Q: The target is a homing endonuclease LAGLIDADG domain-containing protein from the Patescibacteria group.

Target sequence: MVSADYIVGLTDGEGCFYVNLRPDATPRSKQSAVETHFYLKLRDDHLDLLKEVKEAFGCGAIYYQKERRQNHSPCYRFGINSQKDVQEVLIPFFEEHPLRGPKQVSFLLFKQIAKMVFTKEHLTSEGLEKIRRLKLTMNHRARPVREIRSPGGNVTKP

Starting nanobody, numbered sequentially along the chain: EVQLVESGGGLVQAGGSLRLSCAASGRTDIINIAGWFRQAPGKERTFVARINLILGSTYYADSVKGRFTISRDNAKNTVYLQMNSLKPEDTAIYYCAAGRRAPSESDYDYWGQGTQVTVSS

This is the structural model for those sequences.
Amino acid sequence: MVSADYIVGLTDGEGCFYVNLRPDATPRSKQSAVETHFYLKLRDDHLDLLKEVKEAFGCGAIYYQKERRQNHSPCYRFGINSQKDVQEVLIPFFEEHPLRGPKQVSFLLFKQIAKMVFTKEHLTSEGLEKIRRLKLTMNHRARPVREIRSPGGNVTKP
Amino acid sequence: EVQLVESGGGLVQAGGSLRLSCAASGRTDIINIAGWFRQAPGKERTFVARINLILGSTYYADSVKGRFTISRDNAKNTVYLQMNSLKPEDTAIYYCAAGRRAPSESDYDYWGQGTQVTVSS
């Protein structure tokens, strides 16, 4: 059975904190317009490892990711996708066991967005717009920030 | 397959403390999460606290955060709820629950019979 420190190390290398803003969001559908996900994607010979991670968290699902593009190997993806599991399992775990690499900043932005969703702040125009700005900050983190911003390189500005 | 027995309830004055225990027996290898729920008279059962028995991480209802602490003793297959700064609104039957998966209420397959906590002013 994997330990907490093992999951932190695996996430530093292979984890993803992902926020999806659905393009068809309307005022009536605001709650469903913001999705928060945690993924670990590993080659298909790591299925048993992902089963241990799922067992340890006690939630989430494992998906087979068939790849049709050239030069892409098939993978398994462990995901924590429900807002309840993200808020009640995932976030408390990484608050108690912080990441050690650059994904710690990604986690903090993700946590801020997830808490806004949990408190229903995303149902207001002001809250949803703040989430959009935080997501843009996350996207600049995924791109070379220094190509877009000054050399000062602040990681995020929540 | 799993039996849960609560103990430690009783009558306490407001501001006081109690420690509840939940002893698990039987197939304890099939449970990965344990928690406490409570039910006040005439009200629905509500979540109090939960602990991941593998990773040790915890989660609390807002109404008890900072006053209650959930913990475990893996050697004794026992989960505890330390309740401090008790208020009359904490008066309820407290139920221990356990299951394989967090955090959906439908994932708690095993429940104790409950222990009464009464907080007097």

A: Every structure and outcome here is computed, and none has been confirmed by experiment.

Q: The first step is L55F, in the binder's CDR2. What happens?

A: The modelled interaction gets much weaker. Binder L55 nestles against the target's I7, A56, F57 and F93, a hydrophobic patch formed by helices. With phenylalanine, no reliable binding pose emerges. The ring is also hydrophobic, so its larger, flatter shape is the likely problem.

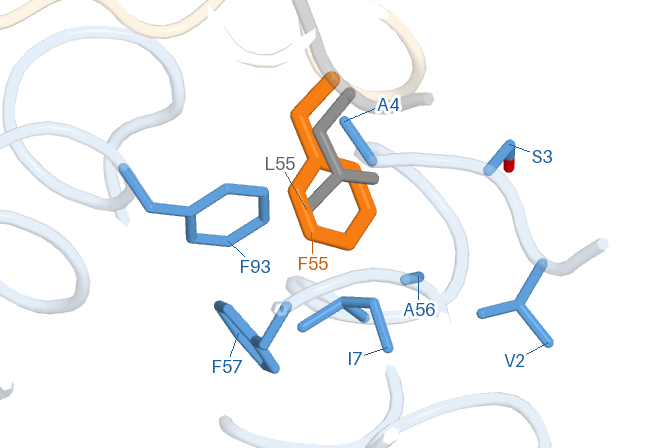
L55F beside target I7, A56, F57 and F93, with the old side chain gray, the new one orange and target residues blue, as in all the close-ups. Here and below, any dashes link polar atoms that lie close in one sampled model; the text follows the consensus of the predictions, so the two can differ.

Q: And L55H, at the same position?

A: It is predicted to be strongly deleterious, and again the binder has no dependable placement. Histidine brings polar nitrogens to the patch that leucine covers. Since both rings fare badly, the site seems to prefer a branched aliphatic side chain. Leucine stays.

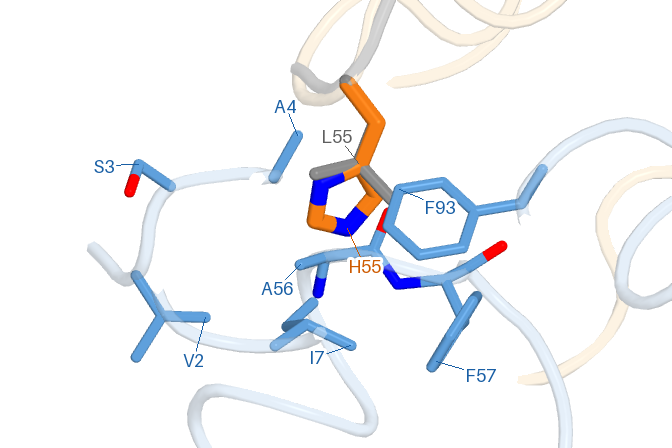
L55H laid onto the earlier design's pose, near target I7, A56, F57 and F93.

Q: What does R101G do in CDR3?

A: It weakens the modelled interaction and is dropped. Arginine only grazes target G58, and so does glycine, so the contacts don't explain the loss. Glycine may loosen the loop, or the positive charge may matter at a distance.

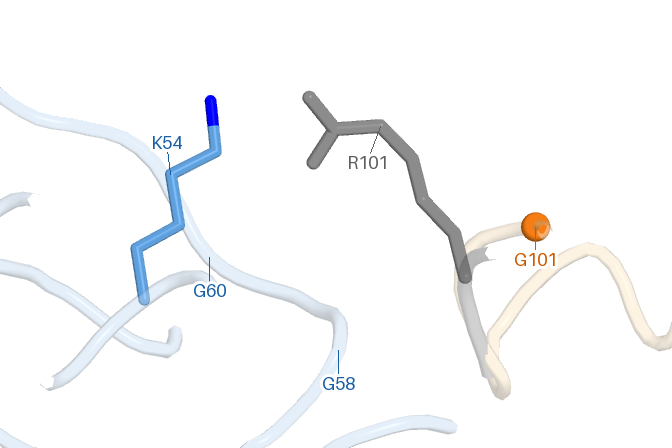
R101G with target K54, G58 and G60.

Q: Back in CDR2, how does S57D fare?

A: Predicted binding falls sharply. Binder S57 lies at the edge of the target's F93 and E96, while the aspartate variant has no convincing pose. A carboxylate would plausibly be unwelcome beside both an aromatic ring and another acid, so serine remains.

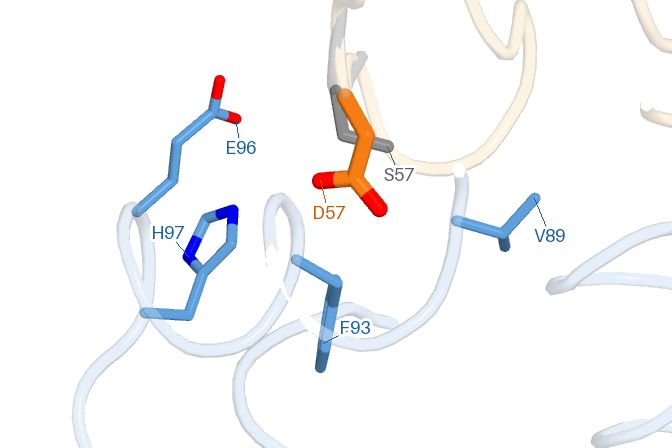
S57D laid onto the earlier design's pose, near target V89, F93, E96 and H97.

Q: What about P103S in CDR3?

A: The edit is predicted to be neutral. Proline rests against target V89, whereas serine merely brushes target K84 and D85. Giving up that hydrophobic contact has no apparent net cost, but nothing is gained, and the starting design is still the running best.

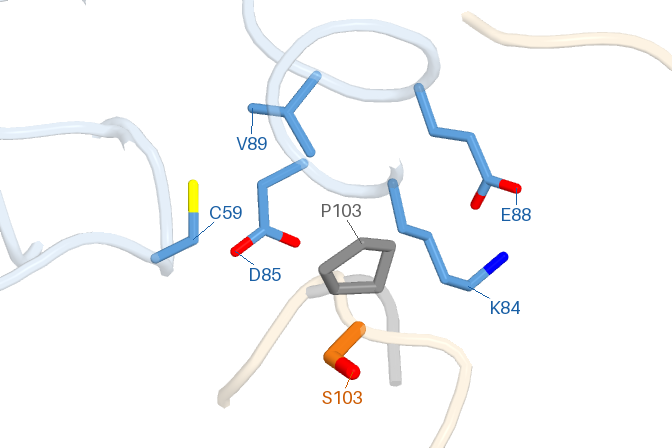
P103S with target K84, D85, E88 and V89.

Q: The next step is Y59M, in CDR2. What is the result?

A: A much weaker modelled interaction. The binder's tyrosine lies against target E88, and with methionine the complex cannot be placed with confidence. A flexible chain probably cannot replace the broad, rigid face of the ring. Tyrosine is retained.

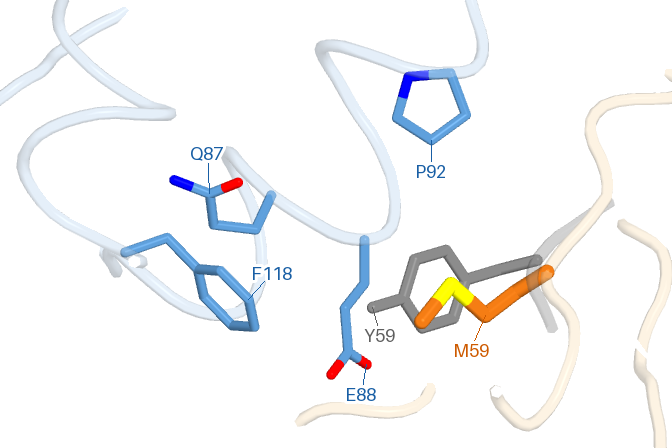
Y59M with target Q87, E88 and P92.

Q: How does R101D compare with the running best?

A: It is predicted to be highly deleterious. Arginine's slight contact with target G58 gives way to a model with no trustworthy pose. Removing the charge with glycine hurts and reversing it hurts more, which suggests a longer-range attraction to a site with acids such as target E55 and E88. Arginine stays.

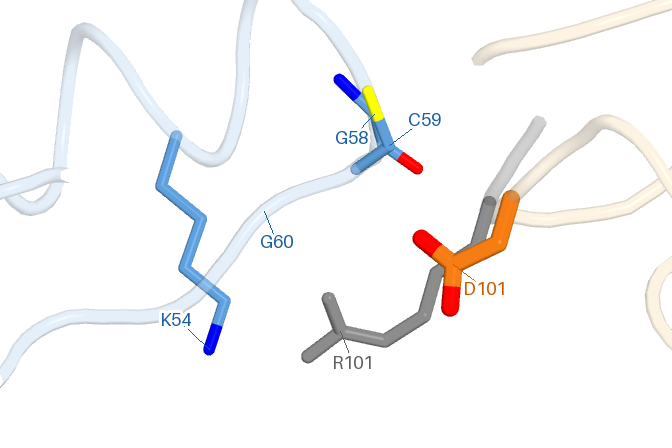
R101D laid onto the earlier design's pose, near target K54, G58, C59 and G60.

Q: What comes of P103R?

A: The modelled interaction is essentially unchanged, so the edit is not kept. In place of proline's contact with target V89, arginine lies against target D85 and forms a salt bridge with it, while its backbone hydrogen-bonds to target K84. However, binder A102 loses its backbone hydrogen bond to target G58. The gains and losses may simply cancel.

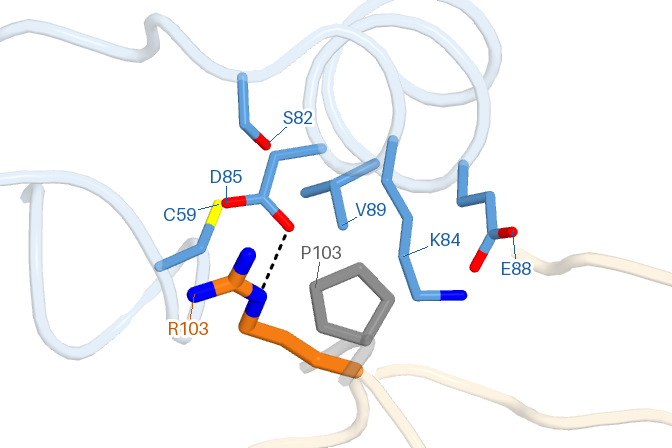
P103R with target K84, D85, E88 and V89.

Q: Moving to CDR1, what does N32D do?

A: It greatly weakens the modelled interaction and is discarded. Binder N32 hydrogen-bonds to target E55, and the aspartate variant finds no reliable pose. Although the shape is almost the same, an amide that can donate a hydrogen bond becomes a negative group, which probably repels the glutamate.

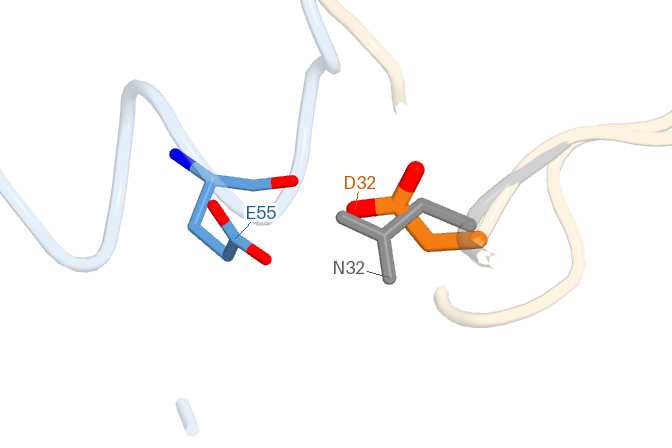
N32D laid onto the earlier design's pose, beside target E55.

Q: And R50K, in CDR2?

A: The modelled interaction gets stronger. Arginine forms a salt bridge with target E88 while sitting close to the similarly charged target K84. Lysine keeps both the bridge and that positive neighbor, and also packs against E88. Its slimmer tip may fit this spot more comfortably. The R50K design becomes the running best.

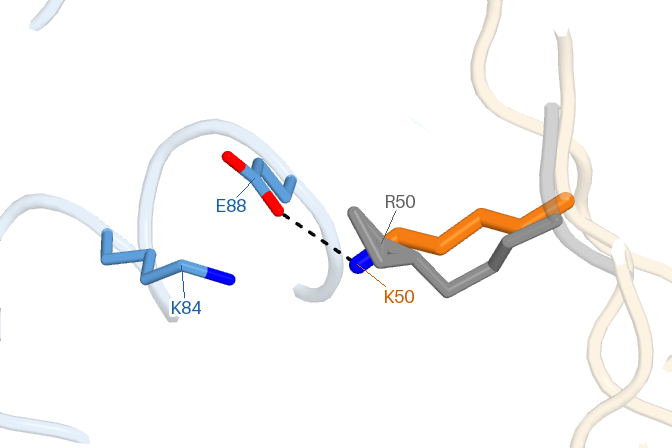
R50K with target K84 and E88.

Q: With K50 in place, what does P103S do?

A: This time it is predicted to be beneficial, and it is carried forward. In this background, proline has no consistent contact with the target. Serine hydrogen-bonds to target D85, and its backbone to target K84. Proline may now have less to lose, and serine may be better positioned. An edit that is neutral in one design can help in a close relative.

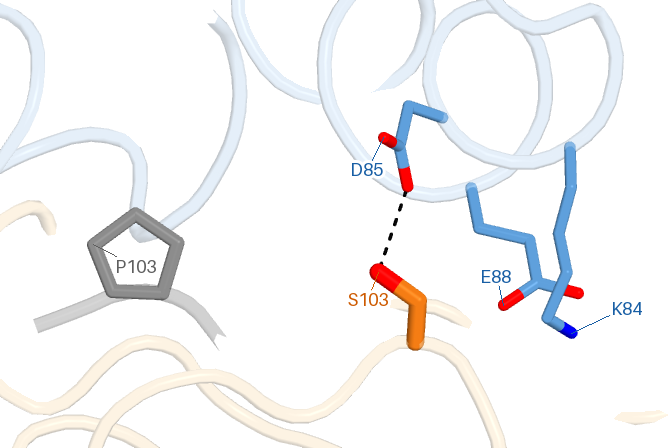
P103S with the old binder laid onto the new pose, near target K84, D85 and E88.

Q: What is the effect of G56P in CDR2?

A: Predicted binding is far weaker, so glycine stays. Glycine only skims target E96, whereas the proline backbone hydrogen-bonds to target H97. Binder K50 gains packing on target E88 and binder Y59 on target P92, but binder N32 loses its hydrogen bond to target E55. These changes hardly explain so large a drop. Proline may distort a turn that needs glycine's backbone freedom.

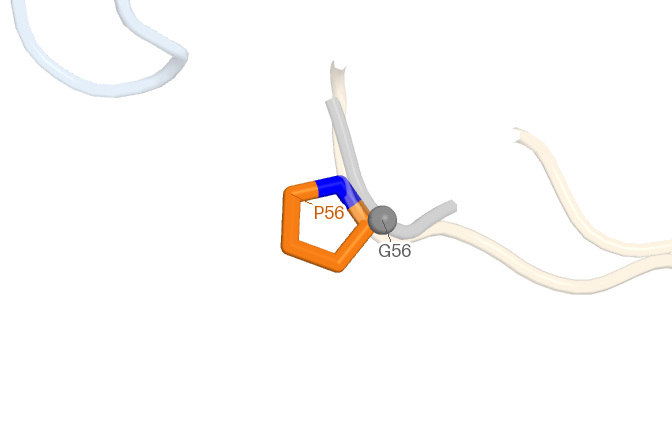
G56P, with no target residue close enough to be drawn.

Q: How about S104T in CDR3?

A: It is predicted to be neutral and is not adopted. Serine and threonine both make only glancing contact with target K84, so the added methyl group seems to find little to grip or obstruct.

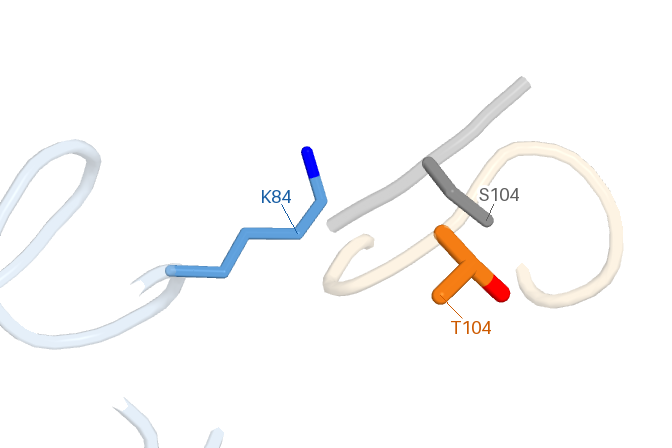
S104T beside target K84.

Q: Where does K50N lead?

A: To a weaker modelled interaction. Lysine's salt bridge with target E88 disappears, and asparagine makes no lasting contact. Binder I54 gains packing on target E55 and binder Y59 on target P92, but the hydrogen bonds from binder N32 to target E55 and binder S103 to target D85 are lost. Binder R101 also comes near the positive target K84. Position 50 appears to need both reach and positive charge, so lysine stays.

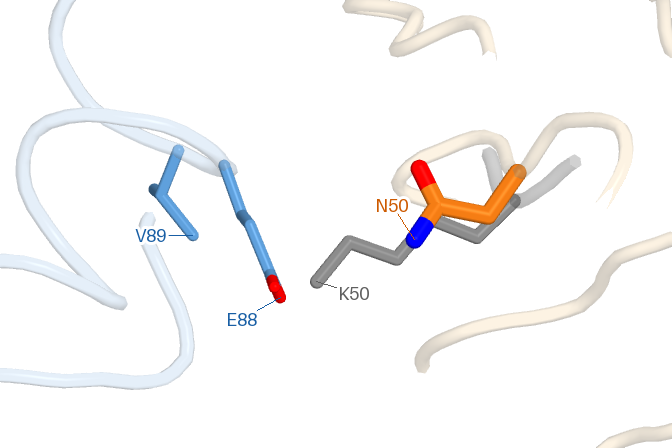
K50N with target E88 and V89.

Q: What happens with Y59H?

A: The edit is predicted to be severely deleterious and is left behind. Histidine keeps tyrosine's packing on target E88 and adds target P92. Binder K50 also gains packing on E88, while binder S103 loses its hydrogen bond to target D85. The contacts don't account for the size of the loss, but together with methionine, the result suggests that tyrosine's large phenolic ring is hard to replace.

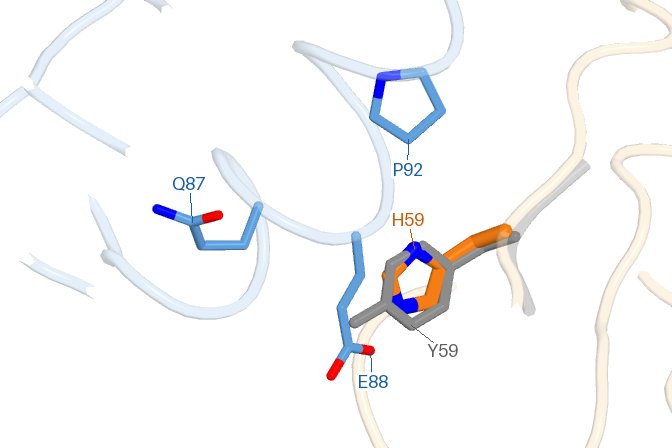
Y59H with target Q87, E88 and P92.

Q: And I54Q, in CDR2?

A: It strengthens the modelled interaction and joins the running best. Isoleucine lies against target M1 and A56. Glutamine preserves that packing and adds a hydrogen bond to the backbone of target V2, although binder N32 loses its hydrogen bond to the side chain of target E55. A nonpolar stem with a polar tip seems to suit the exposed backbone at the target's N-terminus.

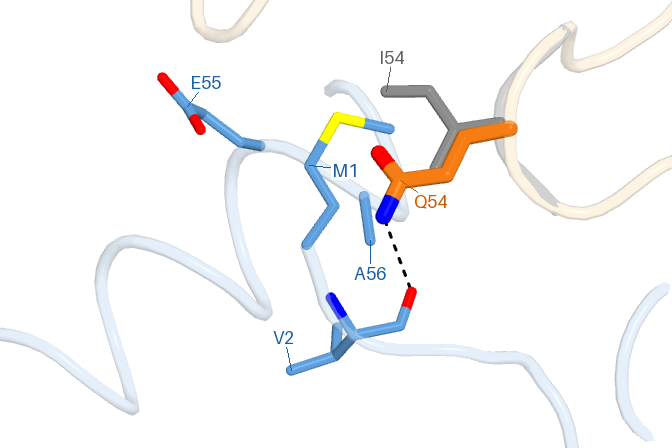
I54Q with target M1, V2, E55 and A56.

Q: What does T58K do in CDR2?

A: The modelled interaction stays about the same, and threonine is kept. Threonine hydrogen-bonds to target E96 through both its backbone and its side chain. Lysine retains the backbone bond and replaces the other with a salt bridge, apparently an even trade.

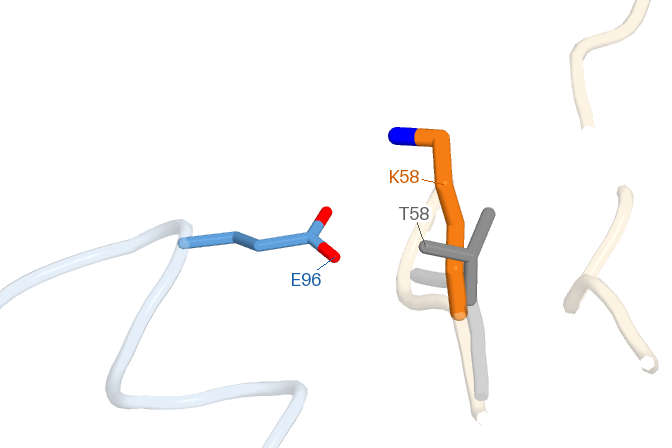
T58K beside target E96.

Q: Which design is best overall?

A: The one carrying R50K, I54Q and P103S. Its predicted binding is far stronger than that of the starting design, and its interface is modelled with confidence.

Final sequence: EVQLVESGGGLVQAGGSLRLSCAASGRTDIINIAGWFRQAPGKERTFVAKINLQLGSTYYADSVKGRFTISRDNAKNTVYLQMNSLKPEDTAIYYCAAGRRASSESDYDYWGQGTQVTVSS

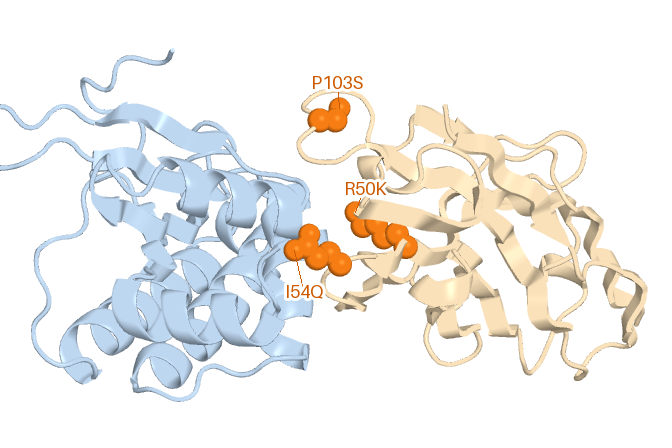
The whole final complex, with the target pale blue, the binder pale orange and the side chains that differ from the start as orange spheres.

Q: What does this target want from a binder?

A: The predictions favor an interface carried mainly by CDR2. At its center, binder L55 covers target A4, I7, A56, F57 and F93, and leucine does much better than either ring tried there. Binder S57 also rests on target F93. Target E88 is best met by lysine at binder position 50 and tyrosine at 59.

Around this core, the predictions favor polar groups that can donate hydrogen bonds. In the final model, binder N32, N52 and Q54 bond to the backbones of target E55, A56 and V2, respectively. Binder T58 engages target E96, where lysine does about as well.

In CDR3, they favor keeping arginine at 101 and, once K50 is present, using serine at 103, although neither is among the final model's main contacts. They disfavor aspartate at binder positions 32, 57 and 101, a short neutral side chain at 50, methionine or histidine at 59, and proline in place of G56.